Mutating a nanobody against a histidine kinase

The target was a histidine kinase from Actinomycetaceae, possibly just one domain of it, with this sequence: MAWWTDPDNAATPPVTMDRVAAWLERIGWEYERRRGGDYDEIHTGAGRTQLLIEIPNPRLLSVRGRETYGTGHGPGAQERVAAAATQVNESCWVPSLFALPSQGDATTVATRALVNIEAGANDEQLHDYLGLMTTTTVERFKALRELLGIDDEEEAG

The starting nanobody, numbered sequentially along its chain rather than by an antibody scheme, was: QVQLVESGGGLVQAGGSLRLSCAASGSIFDGYRMGWYRQAPGKQRDFLAVIGIYGDTKYADSVKGRFTISRDNAKNTAYLQMNSLKVEDTAVYYCAAIRMGPKKKTYWGQGTQVTVSS

Computed backbone of the complex, before any changes:
């Protein structure tokens, strides 16, 4: 049998949130899953970076990153965070950072990475998609923190 | 920084009730699992209850049915309602915030004393 006719070699089953959860379990990441609503969500993280993983429709796998900083109320604090995010974006491929409007004394910066999953993925492909999306997201925030002079780990107060 | 401040502790007679609060400061409350633990003198810190980011709860057998954990993300606060208190519930009660991801990290409050008299 030729390798291209072997169904095990060609199978790309649908990408589902159950398979995402199984991937997180296999790599030993703590996570929580919200069931119900329009679609499931998975919340996980790496260090300071919060990660939200979603399949909002059958075509898209989404990883959103966020970090929130207490930047103080000094003049231009929000603008400085947004400028640093723009500077990181200039030297990177994807995903891009974007600053959200300030909420009180805190500023949130977010990312979104998307992969088309309409054709499905085998487990190796899914591992590669999720690994790349999470790693690049975390790396963007690490670069942002370096520009802002923020430590990679929070300490107990 | 993550800062957790417990309140609501004190002296209560056996059979009474207390409600503990844990106010979180900083940027992280809605992304963390929240928990309550306690430590009696000369003992290890014991798990009591945990509430997930999406509201799912788990309890230690010793407090199931008597204690209720809840959270209010708008107020950045977790709560422990303690009913039918017993003398053996006397301890320092600690709030915990538990980080998701590959390296579990627990941030602790300073604790609040609960004393149950007979």
């Amino acid at each position: 049998m030729a390798w291209w006719t072997d169904p095990d070699n060609a199978a790309t089953p649908p990408v589902t949130m159950d398979r995402v959860a199984a991937w997180l379990e296999r790599i030993g990441w703590e996570y929580e899953r919200r069931r119900g609503g329009d679609y499931d969500e998975i919340h996980t993280g790496a260090g300071r970076t919060q990660l939200l993983i979603e399949i909002p429709n059958p075509r898209l796998l989404s990883v959103r990153g966020r970090e929130t900083y207490g930047t103080g109320h000094g003049p231009g604090a929000q603008e400085r965070v947004a400028a640093a995010a723009t500077q990181v974006n200039e030297s990177c491929w994807v995903p891009s950072l974007f600053a959200l409007p300030s909420q009180g004394d805190a500023t949130t910066v977010a990312t979104r990475a998307l992969v088309n999953i309409e054709a499905g993925a085998n487990d190796e492909q899914l591992h590669d998609y999720l690994g790349l999306m999470t790693t690049t997201t975390v790396e963007r925030f690490k670069a942002l923190r370096e520009l802002l002079g923020i430590d990679d780990e929070e300490e107990a107060g | 920084q993550v800062q957790l401040v417990e309140s609501g502790g004190g002296l209560v007679q056996a059979g009474g009730s207390l409600r503990l609060s844990c106010a979180a400061s900083g940027s992280i409350f809605d992304g963390y699992r929240m928990g309550w633990y306690r430590q009696a003198p000369g003992k290890q810190r014991d798990f009591l209850a945990v509430i997930g980011i999406y509201g799912d709860t788990k309890y230690a057998d010793s407090v199931k049915g008597r204690f209720t954990i809840s959270r209010d993300n708008a107020k950045n606060t977790a709560y422990l309602q303690m009913n039918s208190l017993k003398v053996e519930d006397t301890a320092v009660y600690y709030c915990a915030a538990i980080r998701m991801g590959p390296k579990k990290k627990t941030y602790w409050g300073q604790g609040t004393q609960v004393t149950v008299s007979s």

The structures and binding effects I describe may be plausible, but all were computed and none was measured.

Let us begin with R99E, in the binder's CDR3. For this variant, predicted affinity rose sharply relative to the starting design. R99 had rested against target G47 and formed a salt bridge with target E153. The glutamate kept the G47 contact and gave up the bridge, while binder R33 gained packing against target E30. Losing a salt bridge hardly explains such a gain, though a mostly acidic surface may have had a local preference for negative charge here. This candidate became the working design.

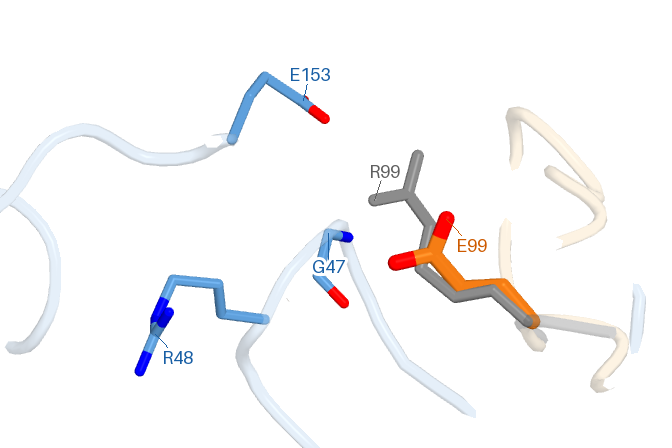
R99E near target G47, R48 and E153, with the old side chain in gray, the new one in orange and the target's residues in blue. Here and below, any dashes link polar atoms that lie close in one sampled model; the description keeps to bonds found in a majority of the models.

Two residues along came G101Q, and predicted affinity after this mutation was greatly reduced. Binder G101 had made a backbone-to-backbone hydrogen bond with E30, in a target loop. With glutamine there, no reliable bound arrangement emerged. Glycine lets a chain bend and approach its partner unusually closely, so I suspect that a side chain got in the way. The glycine stayed.

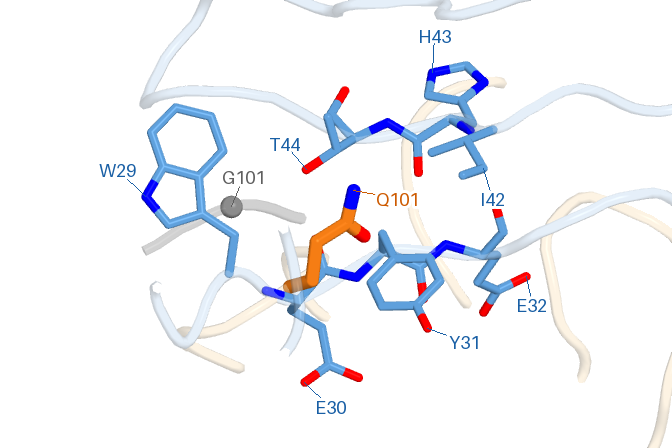
G101Q laid onto the earlier design's pose, beside target W29, E30, Y31 and T44.

Over in CDR1, my guess from the modelling was that I28N strengthened binding. The isoleucine had lain against target Q50, R66 and T68. Asparagine still touched Q50, but also hydrogen-bonded to it and to the backbone of target R48, and binder D30 gained a hydrogen bond to Q50 too. A small amide probably suited this polar patch better than a hydrocarbon did. I28N joined R99E in the working design.

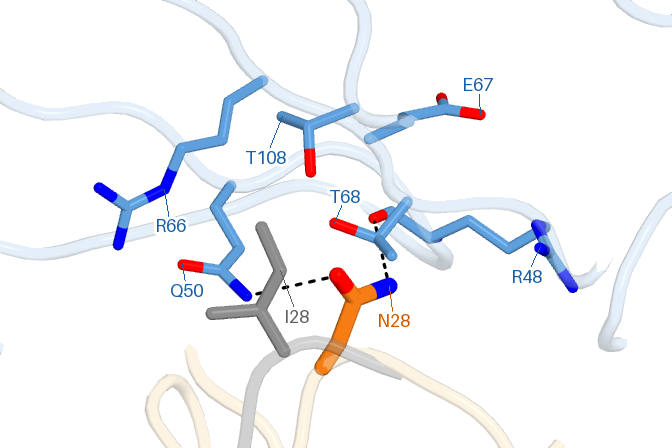
I28N among target R48, Q50, R66 and T68.

The next candidate carried R33W, also in CDR1, and its computed affinity fell far below that of the working design. Binder R33 had formed salt bridges with target E30 and E32. Tryptophan packed against E32 and hydrogen-bonded to it, but lost E30 and offered no charge. Nearby, binder Y54 gained a backbone hydrogen bond to E32 but lost its packing on target E41, binder I53 lost its packing on E32, and binder D56 ended up close to that glutamate's like charge. The acidic pair seemed to need a positive partner, and arginine was retained.

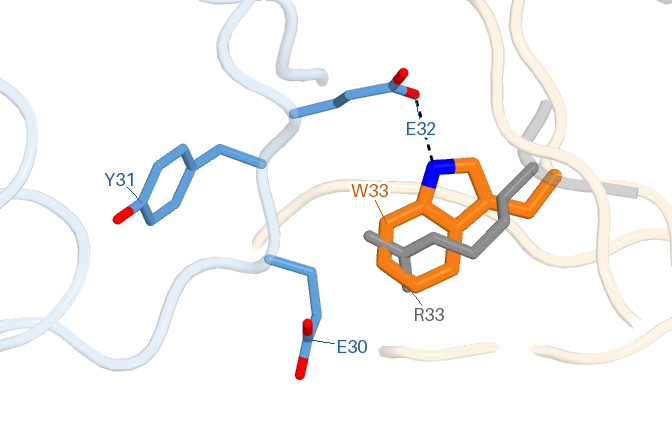
R33W facing target E30, Y31 and E32.

In CDR2 came I53R, after which modelled affinity was much lower. Binder I53 had packed against E32 and H43, both on target strands, and its backbone had hydrogen-bonded to E32. You might expect arginine to welcome a nearby glutamate, but the variant could not be placed on the target with confidence. Perhaps the site called for a compact, nonpolar side chain. The mutation was dropped.

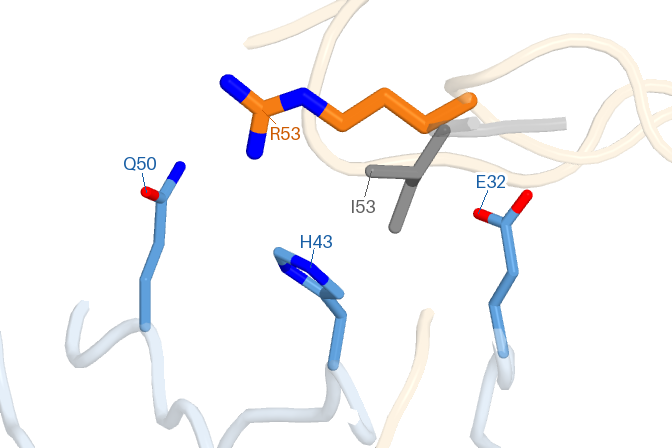
I53R beside target E32, H43 and Q50.

Back in CDR3, my reading of the prediction was that K104R left binding about the same. Lysine had packed against target E30 and formed a salt bridge with it, and arginine did likewise. Either long, positive side chain apparently served, so the working design kept its lysine.

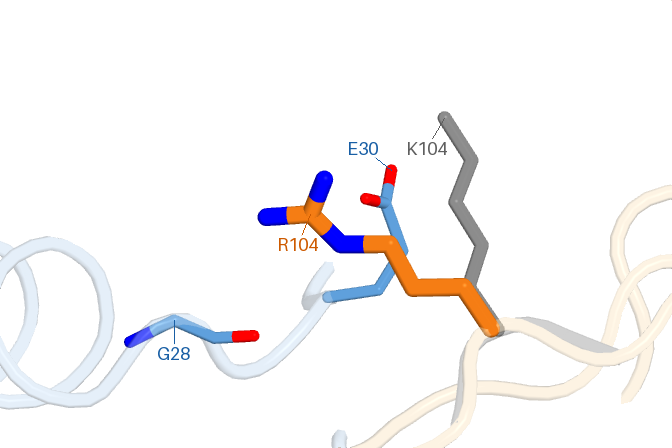
K104R next to target G28 and E30.

For the D30L variant, in CDR1, predicted affinity dropped steeply. Binder D30 had formed a salt bridge with target R66 and a hydrogen bond with target Q50. Leucine is not much larger but can make neither interaction, and the model gave no dependable complex. I took this to mean that the carboxylate was an important anchor, and it remained in place.

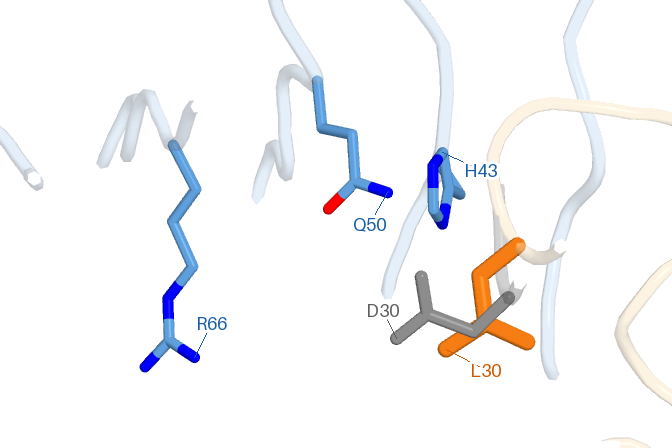
D30L near target H43, Q50 and R66.

Next door was G31R, and the computed affinity afterwards was heavily reduced. Binder G31 had only grazed target H43 and Q50, and with arginine the binding mode became uncertain. A faint contact need not mean spare room. The long side chain may have crowded the interface, or the loop may have needed glycine's flexibility. This candidate was set aside.

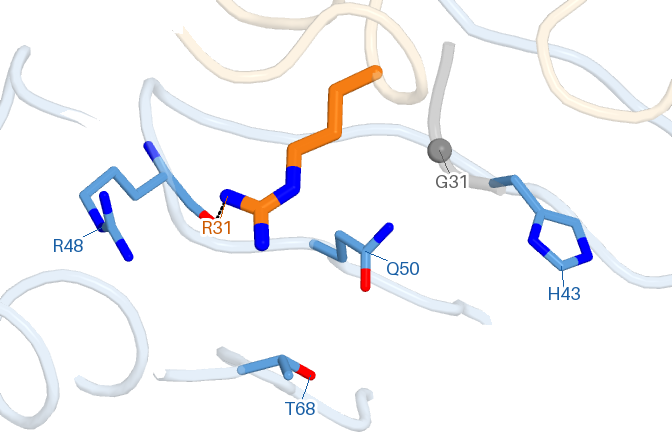
G31R with target H43, R48, Q50 and T68.

Continuing along CDR1, my guess from the calculation was that Y32L made little difference to binding. Binder Y32 had hydrogen-bonded to target E154 in the starting design, but by now it had no consistent contact with the target, and neither did leucine. Binder N28 lost its hydrogen bond to the target's R48 backbone, at no evident cost. Position 32 appeared to contribute little, and tyrosine was kept.

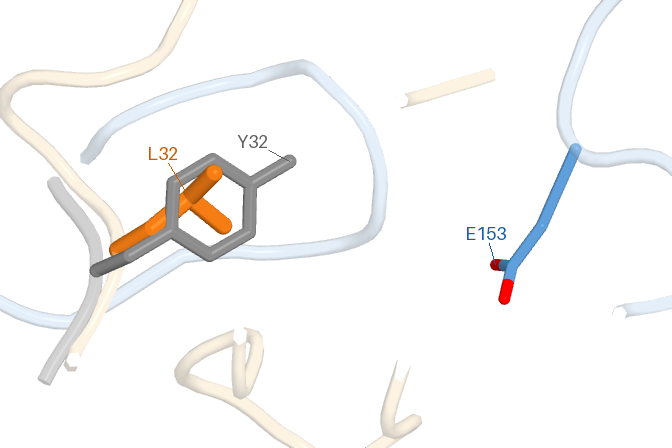
Y32L shown with target E153.

With M100R, in CDR3, expected affinity fell a long way relative to the working design. Binder M100 had nestled against target E30, Y31 and T44, whereas the arginine variant found no convincing placement. Methionine is flexible and nonpolar, so it can mould itself to such a surface. A charged group may have been too costly to bury there, even beside a glutamate. Methionine stayed.

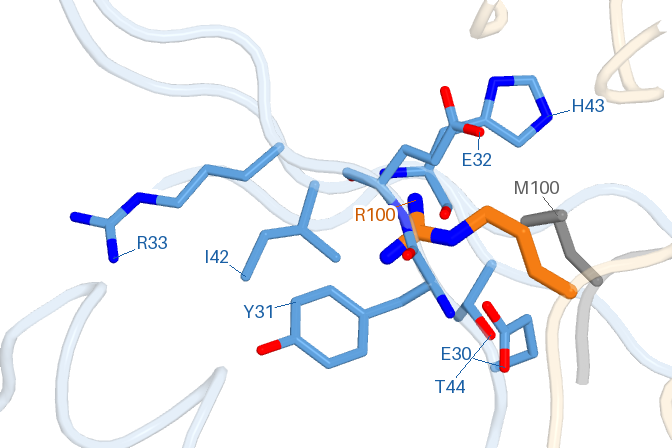
M100R laid onto the earlier design's pose, near target E30, Y31 and T44.

Position 33 came up again with R33D, and predicted affinity was severely reduced. The mutation replaced the arginine bridging target E30 and E32 with a short, negative side chain, and no trustworthy complex resulted. Repulsion was a likely contributor. Since neutral tryptophan had also fared badly, the common thread seemed to be the loss of positive charge, and R33 was again retained.

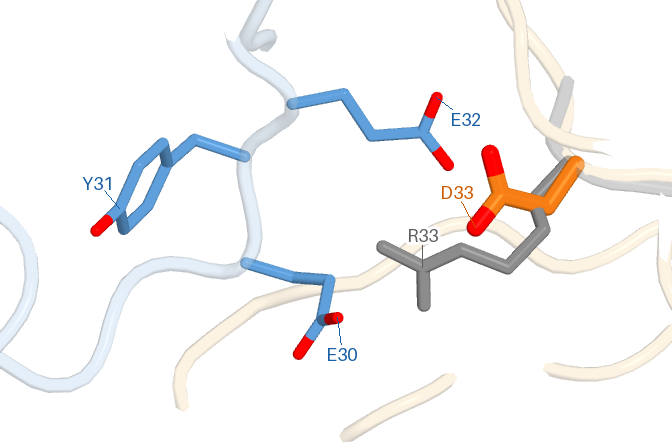
R33D laid onto the earlier design's pose, opposite target E30, Y31 and E32.

Returning to CDR3, I read the prediction for G101R as much weaker binding. As with glutamine, the model could not settle on a bound arrangement. Any attraction between arginine and target E30 evidently did not make up for replacing the glycine whose backbone had bonded to that residue. Both results suggested a lack of room, or a backbone shape that favored glycine, and the working design was unchanged.

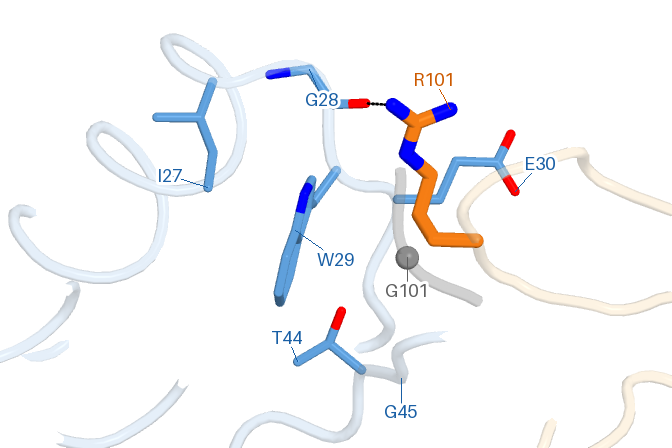
G101R close to target G28, W29, E30, T44 and G45.

For the Y54N variant, in CDR2, modelled affinity fell markedly. Binder Y54 had spread across the target's strand residues E32, R33, R34, E41 and H43, and had hydrogen-bonded to E41. Asparagine touched only R34. The small amide probably could not replace the broad surface of the ring, and it was not adopted.

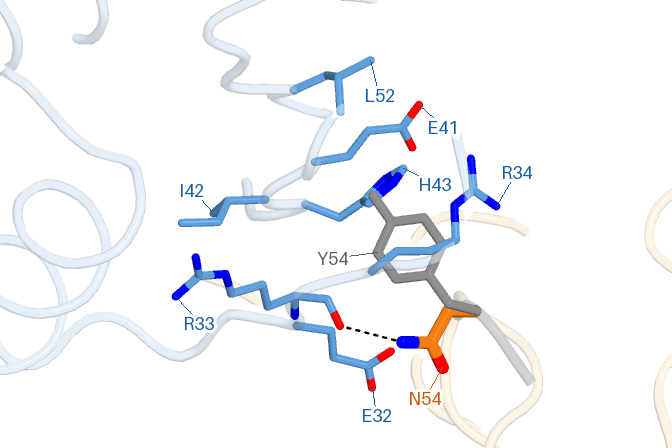
Y54N over target E32, R33, R34, E41 and H43.

Then came S27Y, in CDR1, and predicted affinity after this mutation improved. Serine had hydrogen-bonded to the backbone of target T68. Tyrosine instead packed against target T68, Y69, G70, D105 and A106, and hydrogen-bonded to D105. Binder N28 lost its bond to the target's R48 backbone, but the added surface apparently outweighed that. S27Y was carried forward alongside R99E and I28N.

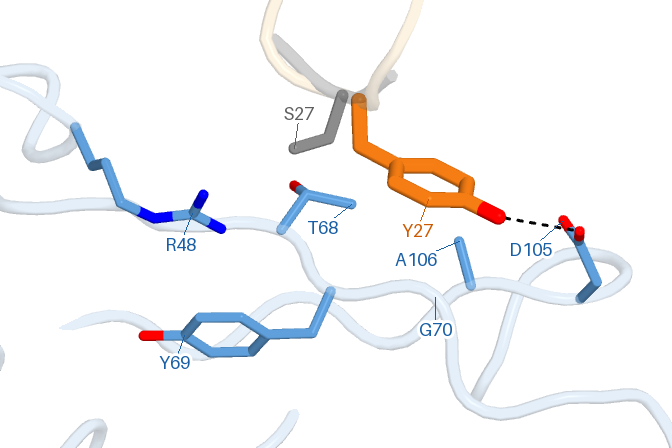
S27Y with target T68, Y69, G70, D105 and A106.

In CDR2, my guess from the model was that G52N weakened binding. Binder G52 had scarcely reached target E32. Asparagine packed against it, as did binder M100, but binder R33 lost its packing there and binder I53 lost its backbone hydrogen bond to it. Binder Y54 also came away from target H43. The added side chain seemed to displace more useful contacts than it made, so glycine remained.

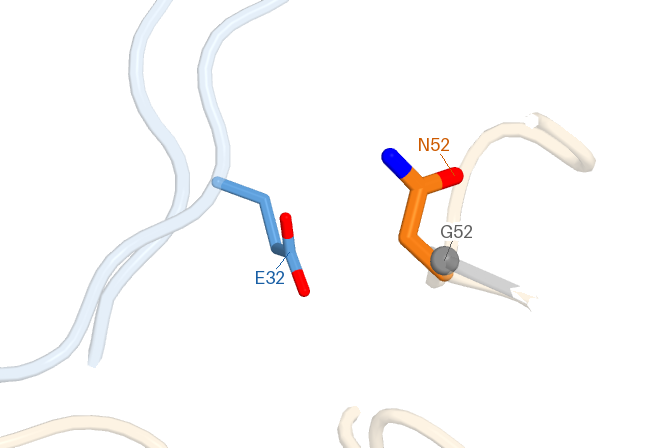
G52N beside target E32.

For the Y54F variant, computed affinity stayed roughly level with the working design. Phenylalanine lacks tyrosine's hydroxyl, and it lost both the hydrogen bond and the packing with target E41, while still covering target E32, R33, R34 and H43. Set beside the asparagine result, this suggested that the aromatic ring did most of the work. With no clear gain, tyrosine was kept.

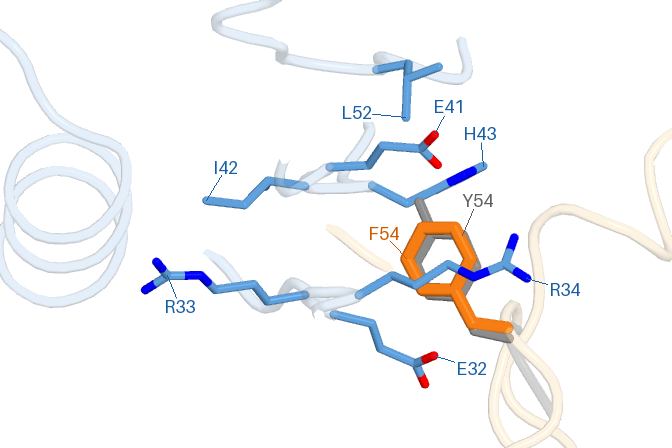
Y54F over target E32, R33, R34, E41 and H43.

Position 27 was revisited with Y27K, after which predicted affinity was reduced. Lysine formed a salt bridge with target D105 and still touched target T68, G70 and A106, but lost the packing against Y69 and D105. Considering serine, tyrosine and lysine together, I inferred that broad coverage counted for more here than a charge pair. Tyrosine stayed.

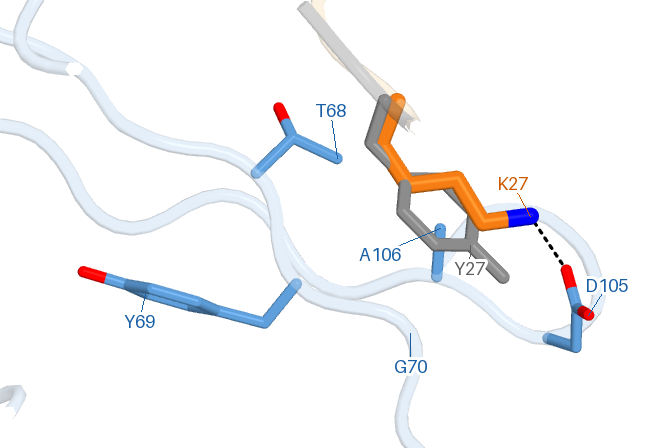
Y27K near target T68, Y69, G70, D105 and A106.

The best design overall therefore carried S27Y, I28N and R99E. It had a confidently modelled interface and was predicted to bind far better than the starting nanobody. Its sequence was: QVQLVESGGGLVQAGGSLRLSCAASGYNFDGYRMGWYRQAPGKQRDFLAVIGIYGDTKYADSVKGRFTISRDNAKNTAYLQMNSLKVEDTAVYYCAAIEMGPKKKTYWGQGTQVTVSS

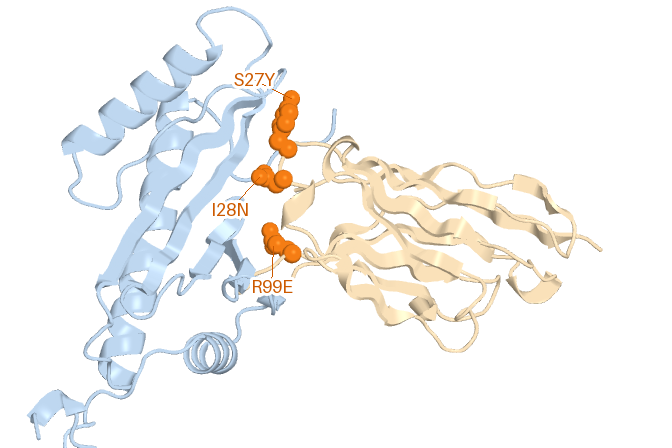
The whole final complex, with the target in pale blue, the binder in pale orange and the side chains that differ from the start as orange spheres.

So what did this target want from a binder? Around its E30 and E32, the predictions favored positive charge at particular places, with arginine at binder position 33 and either lysine or arginine at 104. Close by, they favored nonpolar packing from binder I53 and M100, and an aromatic ring at 54 lying across the target's strands. Binder P102 also packed against target W29 and A46, though it was never varied.

Toward target Q50 and R66, the predictions favored aspartate at binder position 30 and asparagine over isoleucine at 28. They preferred tyrosine at 27, covering the patch from target T68 to G70 together with D105 and A106. They also strongly preferred glutamate to arginine at 99, for reasons the contacts left unclear.

What they disfavored was adding side chains to the binder's glycines at 31, 52 and 101, shrinking the ring at 54, removing the charges at 30 and 33, or putting arginine at the packing positions 53 and 100. Even beside an acidic patch, added positive charge was no substitute for a side chain that fitted.